# Tuning a minibinder against a DUF6429 protein

The target is a DUF6429 domain-containing protein from Bacillota.

Target sequence: MSNNMTVEQAIKELTLLLLYLTSWEEDEPFGKFHRSWKGYDFDVLNELTDENLITGSHKAKSVYLTEQGVEKAKELVEKYLGRNK

Starting binder: QLEKYKELKKKLSEEELIKAILKDLKKLAIKAQIVEGKKYAAEVGMSEKEYRKQAKKMDKVFDELLN

Predicted starting complex, target first:
Amino acid sequence: MSNNMTVEQAIKELTLLLLYLTSWEEDEPFGKFHRSWKGYDFDVLNELTDENLITGSHKAKSVYLTEQGVEKAKELVEKYLGRNK
Amino acid sequence: QLEKYKELKKKLSEEELIKAILKDLKKLAIKAQIVEGKKYAAEVGMSEKEYRKQAKKMDKVFDELLN
């Protein structure tokens, strides 16, 4: 059932959504990247990293969203905020 | 905190649970902005003005999600 989301999944989705919505863009030779401050539960951030949605070293104070992470976050914008923002 | 949300899920609607989680995530994001963002903004090429714009963006995001 699509509306029986676990608490764990909700936290993970909302964390990725927030990383995206509060991100800033950095211009790099290979294109623009979305970067965001850490501060969320590191176990959740590790899960997002394992899913290839964010990247960065464990010691960094920020993360980058991957292309897959940005694509997923845009879906989450629709899910949690409704009409495309 | 995971067990807190599992108990709340039994009592709250999905929307109410999402807002409870967002309120806790807001606290973490604000702490990160104050502790990490101010301290390390220059290291990521962010001016004071850009940092302040980012702080306002965060406030707007949470207003939108919680209201």

Every structure and outcome here reflects how a computer model sees the interface, and none comes from an experiment.

## A32->H/M46->Y

Problem: Binder A32 grazes target K38 and G39, while binder loop residue M46 rests on target W24. Do two rings serve better?

Solution: Computed binding goes down. H32 hydrogen-bonds to the target's K38 backbone, but Y46 hardly reaches W24, and binder V44 loses target W24, R35 and W37. The lost packing may outweigh the new bond.

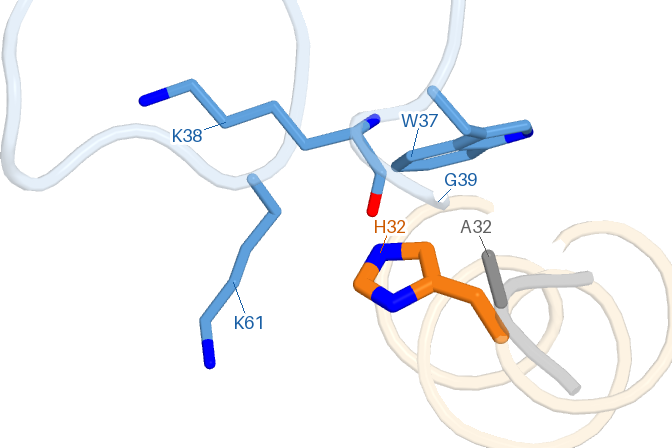
A32->H near target K38 and G39, with the old side chain gray, the new one orange and target residues blue. In every panel, a dashed line is a polar contact in that particular model; a bond that most other predictions lack is treated as absent in the text.

## E36->Q/K57->V

Problem: Binder E36 lies against target K61, and binder K57 hydrogen-bonds to the target's S23 backbone. What does removing both charges do?

Solution: Computed binding holds about steady, and the baseline stays. Q36 adds target W37, while V57 gives up the hydrogen bond. The effects may be small, or they may cancel.

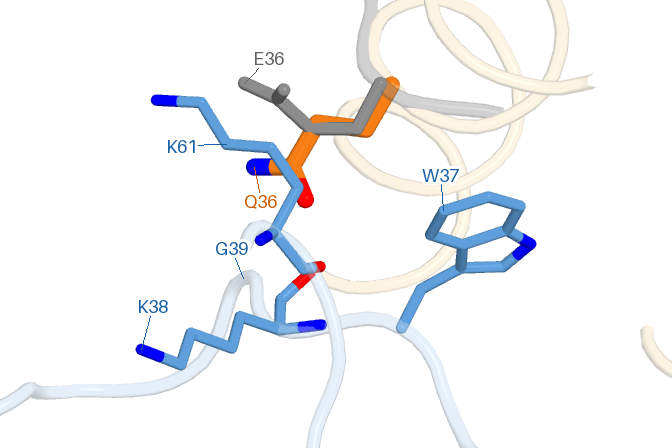
E36->Q beside target W37 and K61.

## L2->N/K9->I/V44->M/F62->L

Problem: Binder L2 touches target V7 and E8, and K9 meets target V7 and the M5 backbone. Binder V44 covers target W24, R35 and W37, and F62 meets target L18. How do their replacements fare?

Solution: Computed binding falls. M44 keeps the same partners, but I9 loses its backbone hydrogen bond, and N2 and L62 shift to target I11 and T22. No single cause stands out.

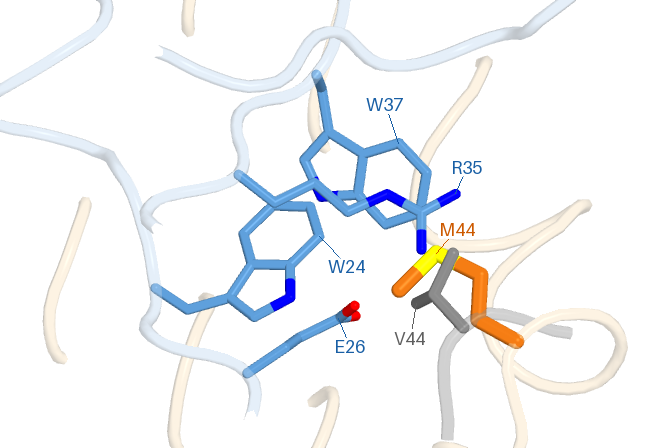
V44->M with target W24, R35 and W37.

## I21->Y/A32->Y/K57->N/F62->M

Problem: Binder I21 sits on target I11 and L14, and A32 skims target K38 and G39. Binder K57 and F62 engage target S23 and L18. What comes of changing all four?

Solution: Computed binding drops sharply. Y21 gains a hydrogen bond to target T15, yet binder L2 and Y5 lose target V7, and L25 loses target L14. The bulky Y21 may push its neighbours out of place.

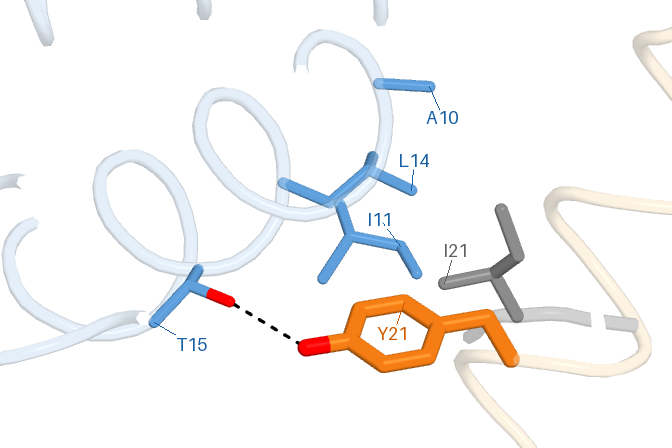
I21->Y among target I11, L14 and T15.

## Y5->L/L22->F/E36->Q/E64->N

Problem: Binder Y5 covers target V7 and I11. Binder L22 and E36 meet target L14 and K61, and E64 brushes target L81. How does this variant compare?

Solution: Computed binding goes far down. The binder cannot be placed reliably, so contacts offer no explanation. E36->Q appeared in a neutral variant, which casts more suspicion on the other mutations.

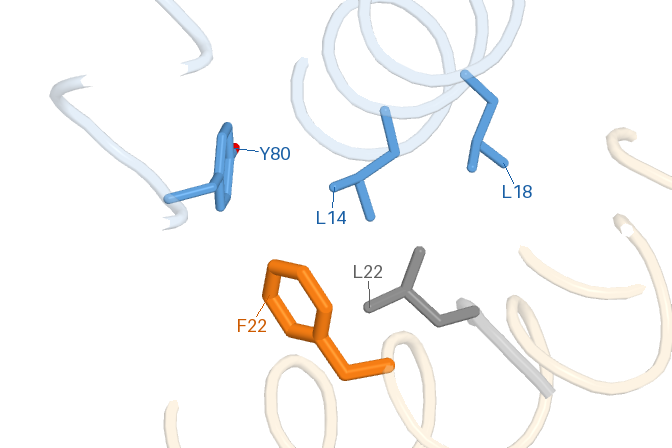
L22->F laid onto the baseline pose, near target L14, L18 and Y80.

## L25->M/A32->F

Problem: On the binder's second helix, L25 contacts target L14 and L18, while A32 only just reaches target K38 and G39. What do methionine and phenylalanine bring?

Solution: Computed binding goes up, and this variant becomes the baseline. M25 adds target T15, and F32 spreads across target W37, K38, G39 and K61. The ring plausibly covers surface that alanine leaves open, though flexible methionine may share the credit.

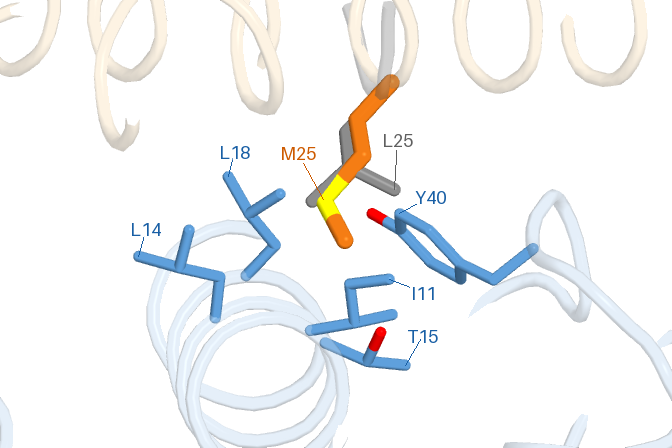
L25->M with target L14, T15 and L18.

## K6->S/I21->Y/F62->Y/L65->F

Problem: Binder K6 forms a salt bridge with target E8, and I21 contacts target I11 and L14. Binder F62 and L65 share target L18, with L65 also on L81. What follows from a serine and three aromatic replacements?

Solution: The result is a steep fall in computed binding. Y62 hydrogen-bonds to target Y40 and F65 adds target L17 and L21, but the salt bridge disappears. As in the earlier Y21 variant, binder L2 and Y5 leave target V7, again suggesting crowding.

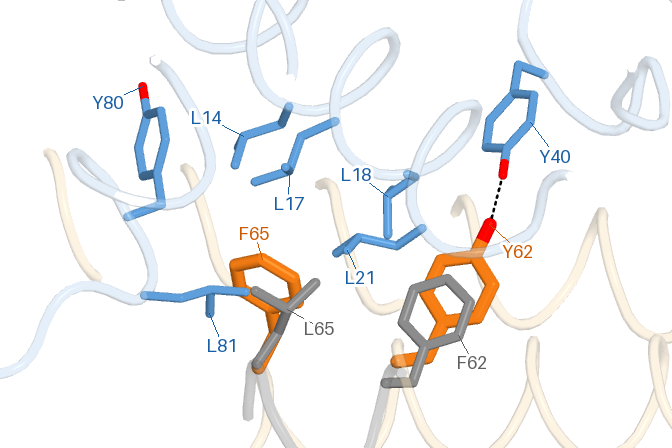
L65->F and F62->Y near target L17, L18, L21 and Y40.

## L2->F/K6->E/L22->R/K57->G

Problem: Binder L2 and K6 engage target V7 and E8, L22 rests on target L14, and K57 meets target T22 and S23. What happens when shapes and charges change together?

Solution: Computed binding plunges, and no dependable arrangement emerges. Glutamate could repel target E8, and arginine is a poor match for hydrophobic target L14, but these are only chemical guesses.

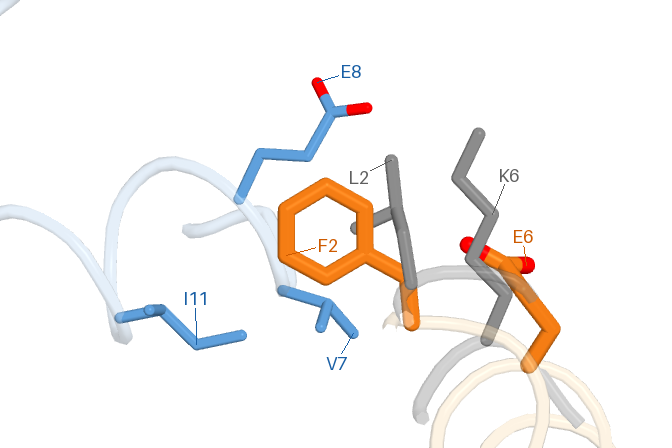
L2->F and K6->E beside target V7, E8 and I11.

## I21->V/F32->H/G37->I/A41->L

Problem: Binder I21 touches target I11 and L14, and F32 spans target W37 through G39, plus K61. Binder G37 and A41 graze target W37. How does redistributing their bulk work out?

Solution: Computed binding goes down heavily, leaving the binder's placement uncertain. Losing phenylalanine or overfilling the space beside target W37 could contribute.

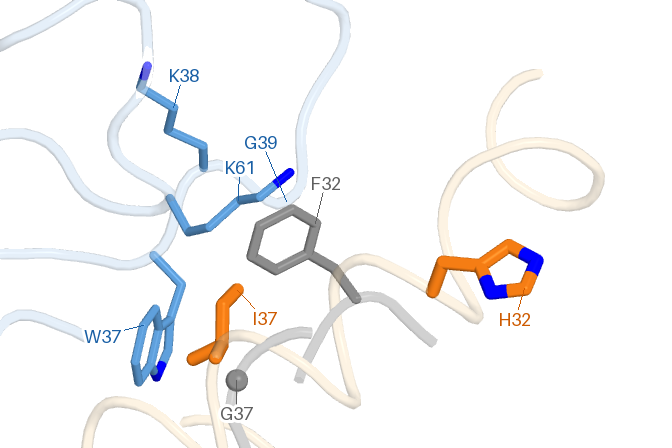
F32->H and G37->I laid onto the baseline pose, near target W37, K38 and K61.

## I18->L/F32->N/G37->I/A41->G

Problem: Binder I18 contacts target L14 and Y80. Binder F32 lies on the target's W37 patch, which binder G37 and A41 merely skim. What do these replacements do?

Solution: Computed binding sinks a long way. N32 hydrogen-bonds to the target's G39 backbone but abandons W37, K38 and K61, and L18 loses target L14. Binder I37 and G41 make no lasting contact. Reduced packing is the likely cost.

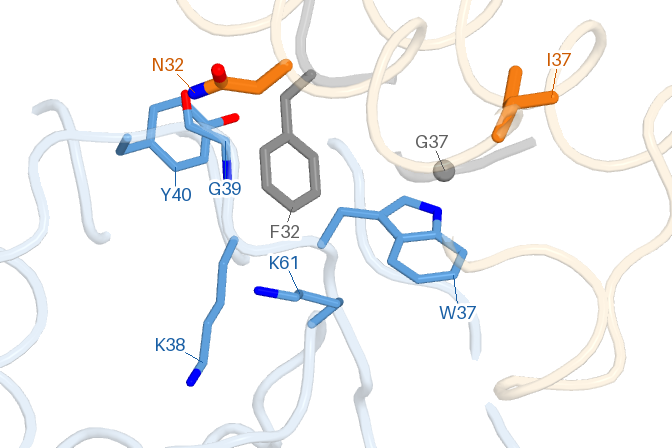
F32->N and G37->I with target W37, G39 and K61.

## K6->L/Q54->F

Problem: Binder K6 touches target V7 and pairs with E8. Binder Q54 leans on target W24 and hydrogen-bonds to the T22 backbone. Do hydrophobic side chains suit these sites?

Solution: Computed binding declines sharply. L6 keeps target V7, and F54 finds target T22 and W37, but neither side chain can make the old polar interaction. At least one of those probably matters.

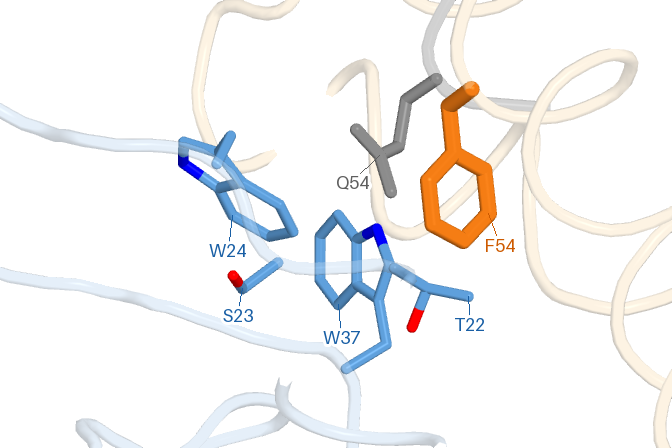
Q54->F among target T22, W24 and W37.

## L2->V/E14->R/I18->V/F32->P

Problem: Binder L2 meets target V7 and E8, and E14 brushes target M5. Binder I18 contacts target L14 and Y80, and F32 covers the target's W37 patch. Where does this combination lead?

Solution: It takes computed binding far down. P32 loses the patch and may distort its helix, while R14 approaches the similarly charged target K79. V2 loses target V7, although V18 retains both partners.

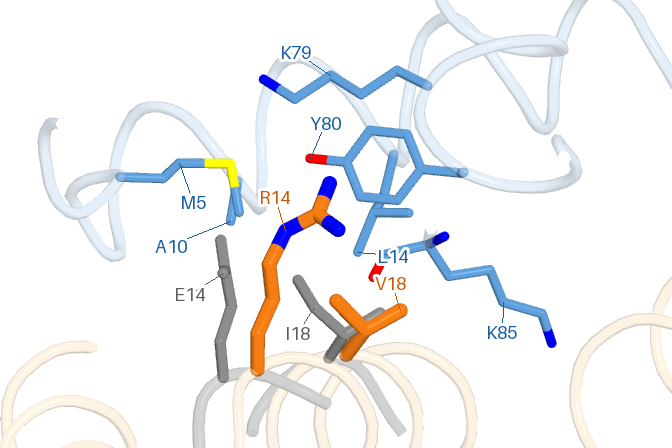
I18->V and E14->R near target M5, L14, K79 and Y80.

## E36->I/L65->P

Problem: In this baseline, binder E36 only grazes target K61, while L65, near the end of the third helix, contacts target L18 and L81. How do isoleucine and proline compare?

Solution: Computed binding suffers a large drop. Neither new residue holds a contact, and binder F32 and V61 lose target K61 and T22. Proline probably frays the helix as well as removing leucine's packing.

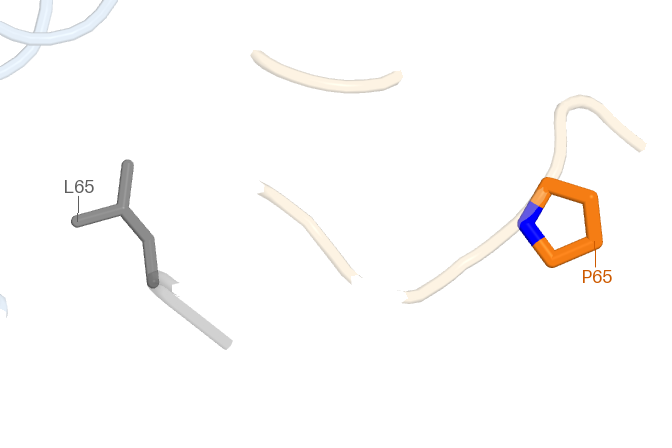
L65->P, with the old binder laid onto the new pose.

## I21->V/A29->S

Problem: Binder I21 lies against target I11 and L14, and A29 against target Y40. What is the effect of trimming one and giving the other a hydroxyl?

Solution: Computed binding goes down. V21 loses target I11, and S29 only skims target G39 and Y40. Either mutation could loosen the hydrophobic fit.

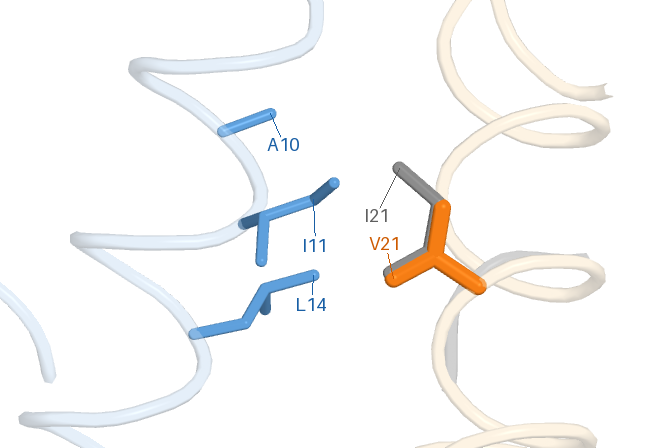
I21->V beside target A10, I11 and L14.

## Y5->Q/K9->S/I21->V/E64->Y

Problem: Binder Y5 and K9 share target V7, I21 meets target I11 and L14, and E64 brushes target L81. How do three smaller residues and a new tyrosine fare?

Solution: Computed binding decreases. Y64 settles on target L81, and this time V21 keeps both partners. However, binder positions 2, 5, 6 and 9 all lose target V7, which points to a loosened first helix.

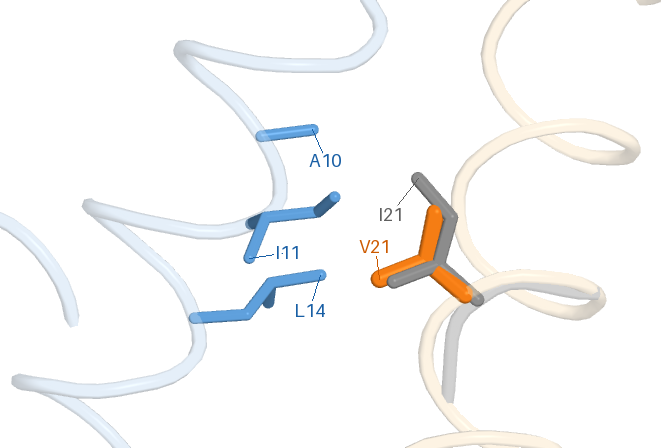
I21->V with target A10, I11 and L14.

## E14->Q/K26->R/L28->R/Y40->A

Problem: Binder E14 and L28 lightly touch target M5 and G39, K26 has no stable partner, and the binder's own Y40 rests on target K61. What does reworking these second-helix positions do?

Solution: Computed binding rises, making this the baseline. R28 lies along target G39, Y40 and D41 and hydrogen-bonds to that Y40's backbone. Q14 meets target M5, A40 fits against target W37 and K61, and R26 remains unengaged. Arginine's reach and its charge near acidic D41 may help, but no variant isolates R28.

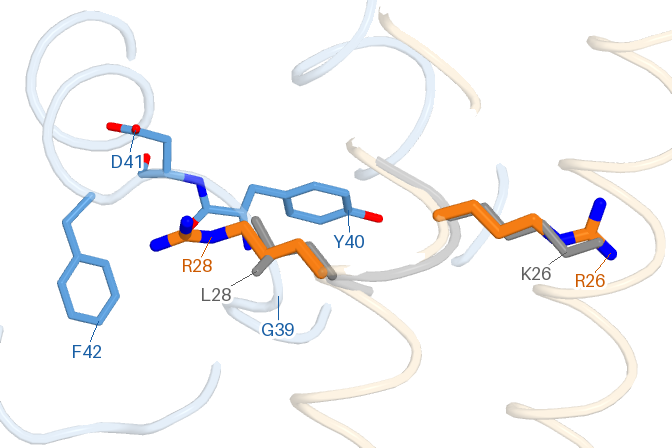
L28->R and K26->R with target G39, Y40 and D41.

## What this target wants

The best design carries L25->M/A32->F and E14->Q/K26->R/L28->R/Y40->A. Its computed binding is far above the start's, and its interface is predicted with confidence.

Final binder: QLEKYKELKKKLSQEELIKAILKDMRKRAIKFQIVEGKKAAAEVGMSEKEYRKQAKKMDKVFDELLN

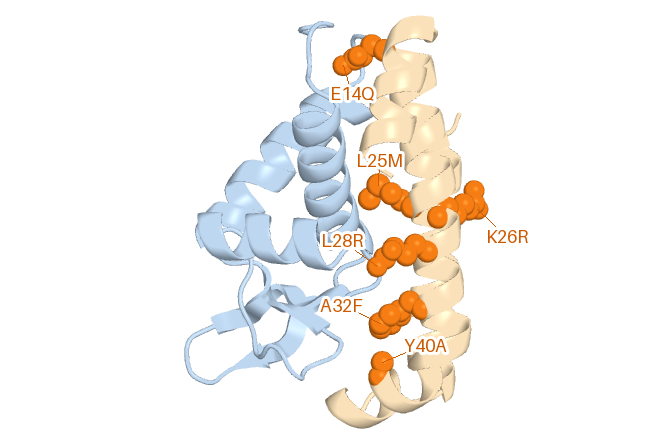
The final complex, with the target pale blue, the binder pale orange and the mutated side chains as orange spheres.

The predictions favor a hydrophobic core against the target's helices. Binder I18, I21, L22 and M25 cover target I11, L14, L18 and Y80, while binder M58, V61, F62 and L65 extend the surface to target L21, T22 and L81. On the binder's first helix, L2, Y5, K6 and K9 gather around target V7.

Around target W37 and the loop after it, the favored binder combines phenylalanine at 32, arginine at 28 and a small alanine at 40, with hydrophobic V44 and M46 alongside. A positive residue at binder position 6 appears worth keeping for target E8.

The predictions disfavor variants with proline in the contacting helices, tyrosine or valine at binder position 21, or replacements for L22 or F32. Because the mutations come in groups, these warnings remain inferences. Across the variants, an added hydrogen bond does not rescue computed binding when several established contacts are lost.